User: The target is competence protein ComK from Sporosarcina.

Target sequence: MLNCDSDLIDGRALALKSIFTGEYRSKIITTHGTYFSKLTPKNVLNKACLTYFSTKEGRKQAASSLLNYSKKPPFIIAPNEIGVFPTKSPQNPDCVWIFNHRLNVEEVVKGQSVVTFVNGTSINVKASKNTILKQKQRLHTLMSISHLMHREKELYAGVK

Starting minibinder: GPFDDDPNLEELVALFGDQVDEETMRRYVAARAEYERIYRRLEAELGGELSEVDLLEMAEDQLVESMTDEQAVRYFRTAALRERYAQQ

The predicted pose of the binder on its target:
């Protein structure tokens, strides 16, 4: 286990979850190891969004409105690169935030799943396989809509 | 069923009265009752198509949607205390 303090989110992030260990409040699982932060998952994600700011908020709001996502909404951190979905209501400490990577889900008992990423990293998630796959699809749809809206703006801007 | 072990207010006060204020415990009991009511409605409508776990997850989502962020945080903190106590 790595004891490095880090709250940076980039394309290597696989999952982010709440912990209550000493002063640490977040566990960030990446392809390069596991990191701990004194920031809550909400604050880690808010900081990540600020790092990739520009047009994210506008496109996220528009895509969310078009897709009518009101419960457990996924969102985009970095357009076309980084998105994340929650497995439960964000206020639930059992909520795990899963990033947009290929993954496999196996439900080991009712309401408890193991999520395995392409690099072999596995995490335990207190959510059904159905919920995890539904949330993953909602994120994919959001990222696809965001991508199309971004391309449209690029074409319009090129017209003058 | 999934709500059979739910405590009443008196039981919560006896167990957690030194860690949680009485109003939070009262709201928790009310929220559990609302959760069960939502679950039973969903069970009646979708029970032939969805598993108990799916129905419980849907009911939790609807319960949380009816709460302020503060109410949801207090609810889940109380639920976590119950879970830790039950594991002892």
């Amino acid at each position: 286990m790595l004891n490095c303090d880090s709250d940076l989110i980039d394309g290597r992030a696989l999952a982010l979850k709440s912990i209550f260990t000493g002063e640490y409040r977040s566990k960030i699982i990446t392809t390069h190891g596991t990191y701990f932060s004194k920031l809550t998952p909400k604050n880690v994600l808010n900081k990540a969004c600020l790092t990739y700011f520009s047009t994210k908020e506008g496109r996220k709001q528009a895509a969310s409105s078009l897709l009518n996502y009101s419960k457990k909404p996924p969102f985009i951190i970095a357009p076309n690169e980084i998105g994340v979905f929650p497995t439960k209501s964000p206020q639930n400490p059992d909520c795990v935030w899963i990033f947009n990577h290929r993954l496999n889900v196996e439900e080991v008992v009712k309401g408890q799943s193991v999520v395995t990423f392409v690099n072999g990293t596995s995490i335990n998630v207190k959510a059904s396989k159905n919920t995890i796959l539904k949330q993953k699809q909602r994120l994919h749809t959001l990222m696809s809509i965001s991508h199309l809206m971004h391309r449209e703006k690029e074409l319009y801007a090129g017209v003058k | 069923g999934p709500f059979d072990d739910d405590p009443n207010l008196e039981e919560l006060v006896a167990l957690f009265g030194d860690q949680v204020d009485e109003e939070t415990m009262r709201r928790y009991v009310a929220a559990r009752a609302e959760y069960e009511r939502i679950y039973r409605r969903l069970e009646a409508e979708l029970g032939g198509e969805l598993s108990e776990v799916d129905l419980l997850e849907m009911a939790e989502d609807q319960l949380v949607e009816s709460m302020t962020d503060e109410q949801a945080v207090r609810y889940f903190r109380t639920a976590a205390l119950r879970e830790r106590y039950a594991q002892q």

Reply: All structures and outcomes here come from prediction, not from measurement.

User: What does E57R do in the first round?

Reply: E57R is computed to be strongly unfavorable. Binder Glu57, on helix 3, hydrogen-bonds to target Ser128 and Thr131, and with arginine the binder cannot be reliably placed. A longer, positive side chain probably suits this lysine-rich surface poorly. The start remains the working design.

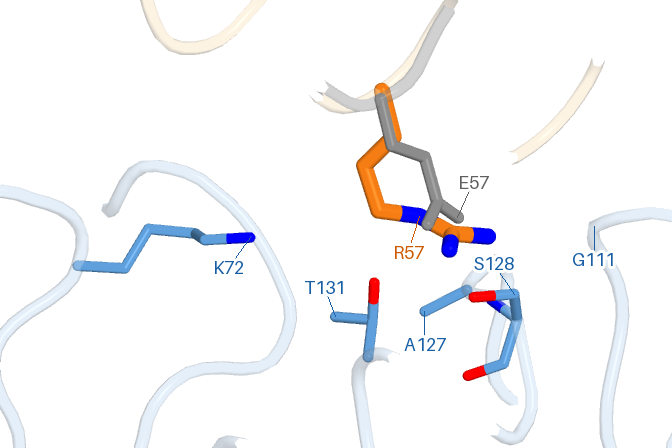
E57R overlaid on the earlier pose near target Ser128 and Thr131, with the old side chain gray, the new one orange and target residues blue. Dashes in these pictures mark polar contacts in a single prediction; some don't hold up in repeat predictions, and the text doesn't count them.

User: What about S66V, D69E and T78V together?

Reply: The trio is computed to be very unfavorable, leaving no dependable pose. Of the three original residues, only binder Asp69 has a steady contact, a hydrogen bond to target Gln91, but this round cannot single out a cause.

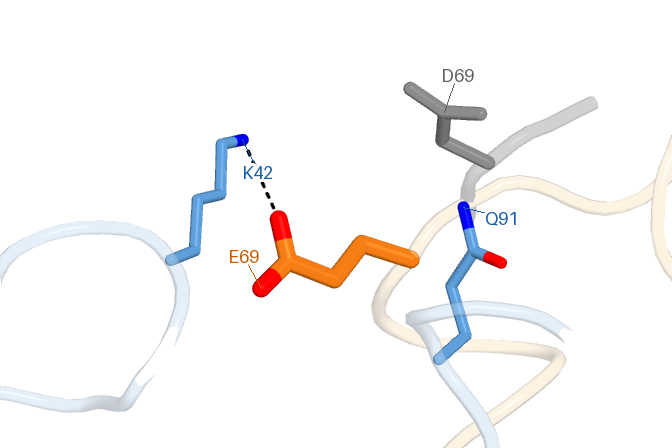
D69E beside target Lys42 and Gln91.

User: And M58E?

Reply: This edit is computed to be strongly favorable and enters the working design. Binder Met58 on helix 3 has no lasting target contact, whereas glutamate forms a salt bridge with target Lys71. Pairing opposite charges at an unused position likely explains the gain.

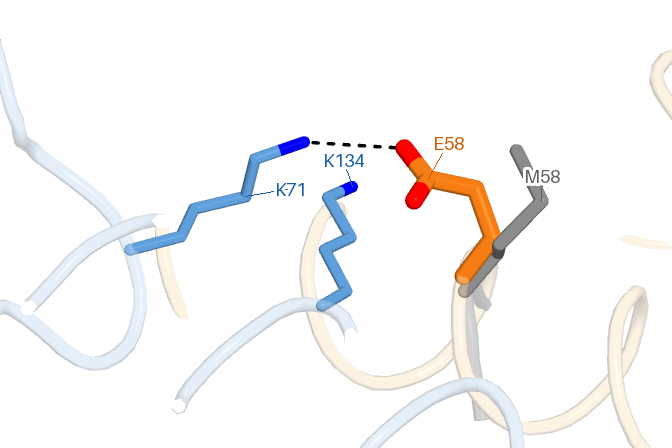
M58E with target Lys71 and Lys134.

User: How does F76A fare?

Reply: It is computed to be about neutral and is not kept. Binder Phe76 on helix 4 rests against target Gln91 and Asn92, while alanine touches target Pro93. Elsewhere, binder Glu60 gains a salt bridge with target Lys88, which may help offset losing the ring.

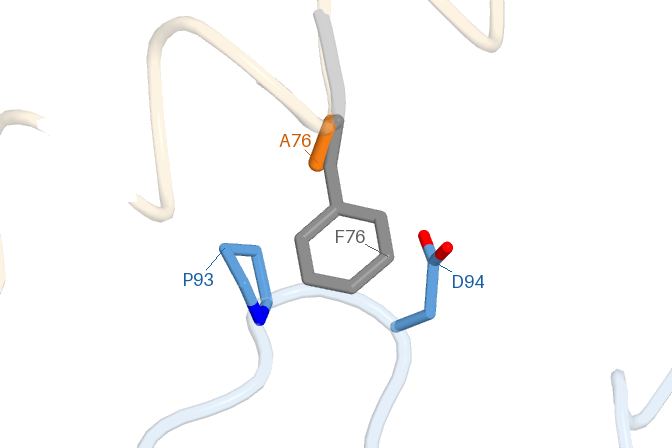
F76A near target Pro93 and Asp94, with the old binder overlaid on the new pose.

User: What happens with V53R, D54L and D69N?

Reply: Together they are computed to be highly unfavorable. In the working design, binder Val53 lies against target Lys110 and Gly111, while binder Asp54 and Asp69 hydrogen-bond to target Asn130 and Gln91, respectively. The variant has no reliable pose. Arginine beside a lysine could contribute, as could a leucine side chain unable to hydrogen-bond.

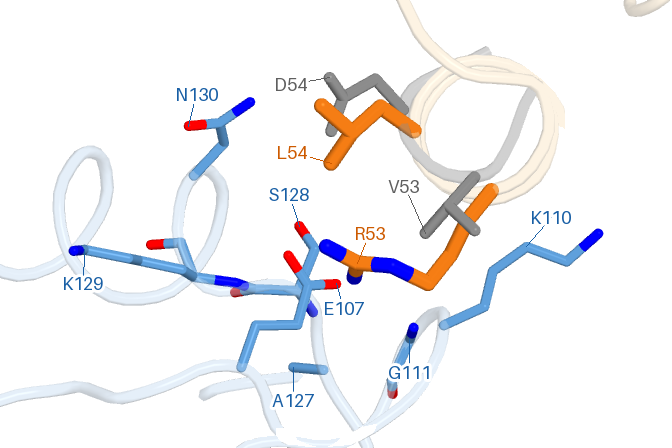
V53R and D54L overlaid on the earlier pose near target Lys110, Gly111 and Asn130.

User: What about E65Q?

Reply: The computed outcome is essentially unchanged, so glutamate stays. Binder Gln65 still leans on target Lys71 but lacks glutamate's hydrogen bond to target Ser70, while binder Asp54 gains one to target Ser128. The charge at position 65 seems dispensable in this setting.

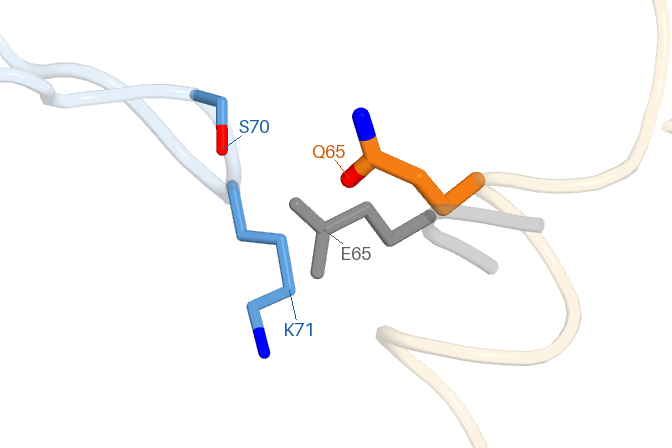
E65Q beside target Ser70 and Lys71.

User: And a round combining E65I, A72G and E83V?

Reply: That set is computed to be strongly unfavorable, with no trustworthy placement. It alters binder Glu65 at target Ser70 and Lys71, removes binder Ala72's methyl group beside target Gln91, and deletes the charge that pairs binder Glu83 with target Lys126. Any relief of repulsion from nearby target Asp94 is apparently insufficient.

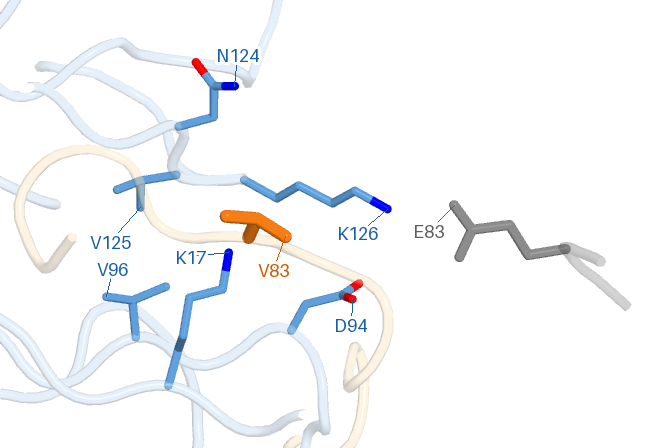
E83V overlaid on the earlier pose near target Asp94 and Lys126.

User: What does E60K do?

Reply: E60K is computed to be unfavorable by a wide margin. Binder Glu60 only grazes target Lys88 and Asn92, and lysine finds no steady partner. Binder Val73 and Phe76 also lose their packing against target Gln91. Repulsion from target Lys88 is a plausible cause, since charge acts without close contact.

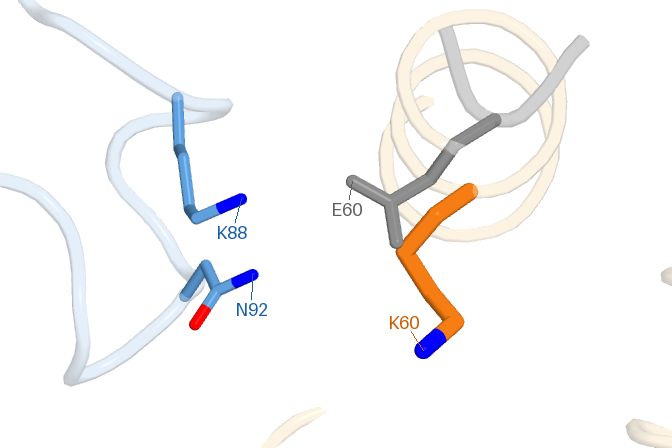
E60K with target Lys88 and Asn92.

User: How about A80H?

Reply: It is computed to be favorable and joins the working design. The contacts do not explain why: neither side chain at this helix 4 position steadily touches the target, and binder Val53 loses contact with target Gly111.

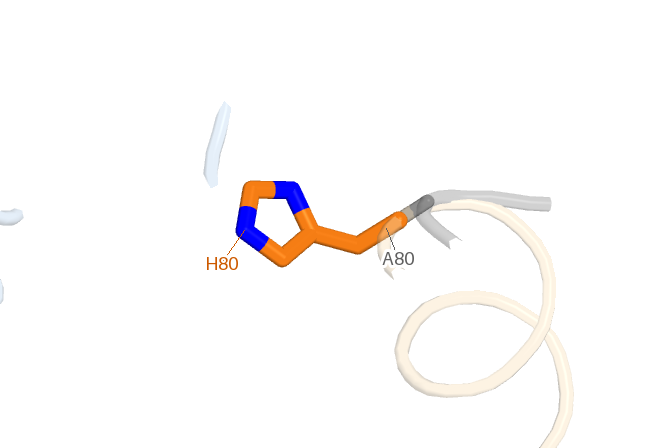
A80H, with no target residue close enough to draw.

User: What comes of D61E, E65M and F76Q?

Reply: This combination is computed to be very unfavorable. Binder Glu61 hydrogen-bonds to target Ser89 but lacks aspartate's salt bridge to target Lys72. Binder Met65 gives up target Ser70 and Lys71, while binder Gln76 hydrogen-bonds to target Asn92. Hydrogen bonds to target Asn130 and Gln91 also vanish, so the losses seem to outweigh the gains.

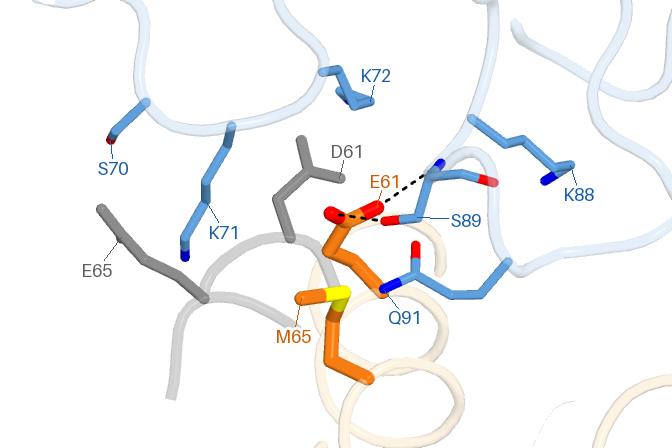
D61E and E65M among target Ser70, Lys71, Lys72 and Ser89.

User: And D61E with V64Y and V73L?

Reply: These edits are computed to be unfavorable. The pose shifts: binder Tyr64 meets target Gln91 and Asn92 instead of Ser89, and binder Leu73 meets target Phe20 instead of Gln91. Binder Glu61 again lacks the salt bridge to target Lys72, hinting that length matters, though D61E is not isolated.

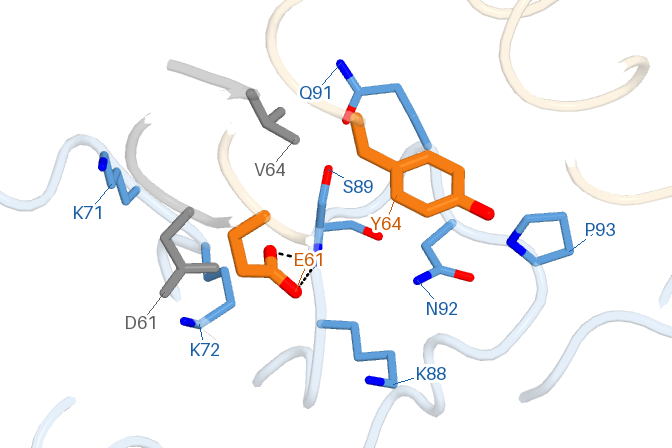
D61E and V64Y near target Lys72, Ser89, Gln91 and Asn92.

User: What about Q62W, E65D and A72V?

Reply: The group is computed to be favorable, and all three enter the working design. Binder Trp62 lies against target Lys71, which glutamine only brushes. Binder Asp65 trades a hydrogen bond to target Ser70 for one to Ser89 and forms a salt bridge with target Lys71, while binder Glu58 loses its own. Binder Val72 keeps alanine's contact with target Gln91.

Binder Glu60 and Asp61 also gain hydrogen bonds to target Asn92 and Ser89, respectively. A closer fit to this target loop may explain the result, but no single edit earns the credit.

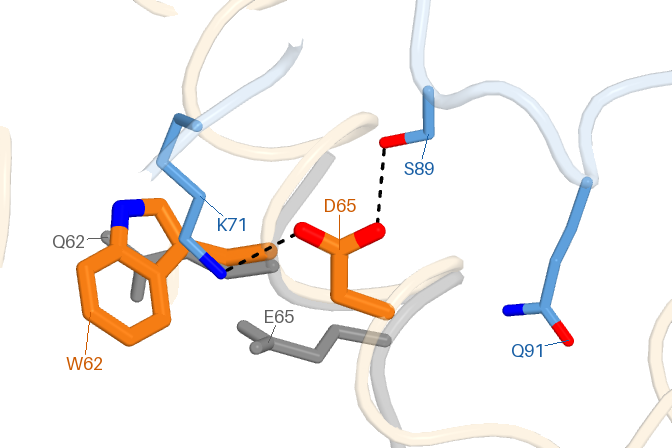
E65D and Q62W near target Lys71, Ser89 and Gln91, with the old binder overlaid on the new pose.

User: How does E57S compare?

Reply: It is computed to be roughly neutral and is set aside. Binder Ser57 loses glutamate's hydrogen bonds to target Ser128 and Thr131 and merely skims target Lys88, while binder His80 gains contact with target Pro93. Those bonds appear dispensable here, suggesting that arginine's earlier penalty comes from charge or bulk.

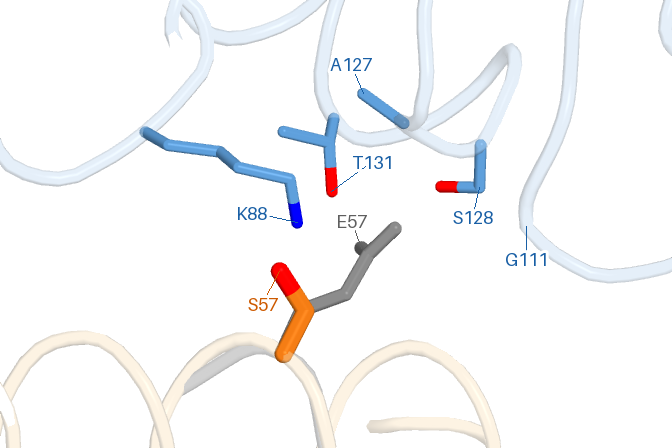
E57S with target Lys88, Ser128 and Thr131.

User: And D61Q?

Reply: D61Q is computed to be strongly unfavorable. Binder Asp61 combines a salt bridge to target Lys72 with hydrogen bonds to target Ser89. Glutamine hydrogen-bonds to that lysine but loses the charge pairing and the serine bonds. The site seems to prefer a short acid.

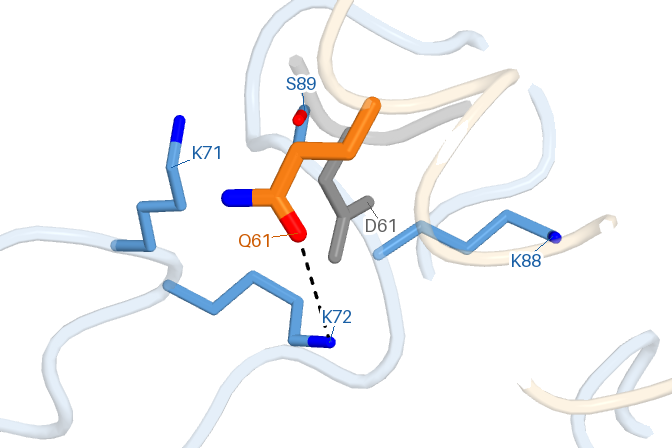
D61Q among target Lys71, Lys72 and Ser89.

User: What does D65F do?

Reply: The swap is computed to be highly unfavorable. Binder Asp65's links to target Lys71 and Ser89 disappear, and phenylalanine hardly reaches target Gln91. Although binder Glu58 regains its salt bridge to target Lys71, a bulky nonpolar ring probably fits this polar patch badly.

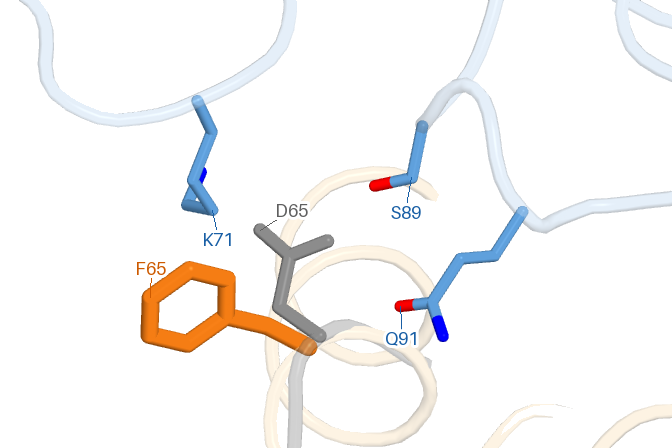
D65F beside target Lys71, Ser89 and Gln91.

User: How do M67R, D69L and E83I fare?

Reply: They are computed to be very unfavorable, and no convincing pose emerges. Binder Met67, in a loop, and Asp69 only brush target Gln91, whereas binder Glu83 pairs with target Lys126. Both rounds removing that salt bridge fare badly, but each includes other edits.

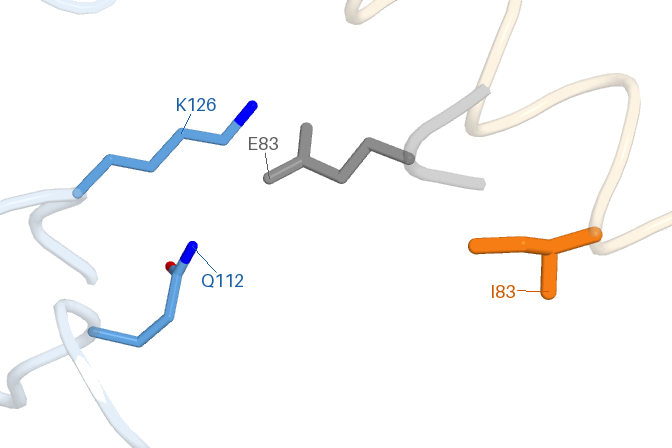
E83I overlaid on the earlier pose near target Gln112 and Lys126.

User: What about D61W?

Reply: Tryptophan is computed to be strongly unfavorable. Binder Trp61 spreads over target Lys72, Lys88, Ser89 and Pro90 but makes neither aspartate's salt bridge nor its hydrogen bonds. Broader packing apparently cannot replace them.

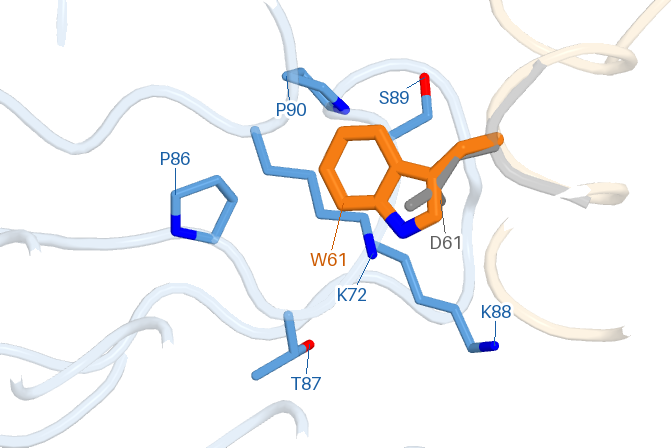
D61W with target Lys72, Lys88, Ser89 and Pro90.

User: And W62I?

Reply: It is computed to make little difference, so tryptophan stays. Binder Ile62 has only a glancing contact with target Lys71, whose salt bridge passes from binder Asp65 back to Glu58. The large ring seems optional, perhaps because neighboring acids can rearrange around the lysine.

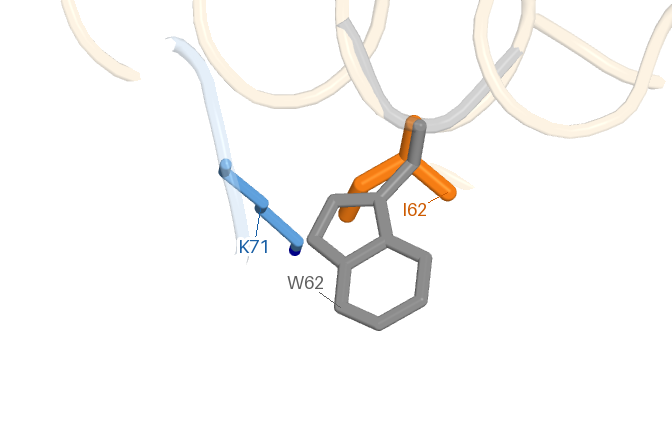
W62I beside target Lys71.

User: Which design ranks highest, and what does this target want from a binder?

Reply: The working design carrying M58E, Q62W, E65D, A72V and A80H ranks highest. It is computed to be strongly favorable relative to the start, with a confidently predicted interface.

Its sequence: GPFDDDPNLEELVALFGDQVDEETMRRYVAARAEYERIYRRLEAELGGELSEVDLLEEAEDWLVDSMTDEQVVRYFRTAHLRERYAQQ

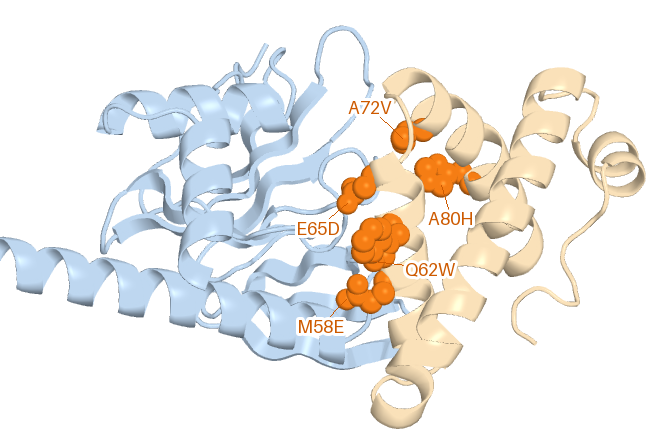
The whole final complex, with the target pale blue, the binder pale orange and side chains that differ from the start as orange spheres.

The predictions favor an acidic helix 3 facing the target's lysine-rich loops. The clearest preference is for aspartate at binder position 61, engaging target Lys72 and Ser89. Glutamates suit binder positions 58 and 60, which pair with target Lys72 and Lys88 in the final model. Binder position 65 appears to want a polar side chain, with aspartate reaching target Lys71 and Ser89.

In the same model, binder Asp54 hydrogen-bonds to target Asn130, binder Val72 rests on target Gln91, and binder Glu83 pairs with target Lys126, though none is tested alone. Binder His80 is favored, but its hydrogen bond to target Asp94 in the final model is absent when it is introduced.

Binder positions 57, 62 and 76 each tolerate a smaller residue. The predictions argue against positive charge at 57 or 60, neutral or bulky replacements at 61, and a large nonpolar side chain at 65.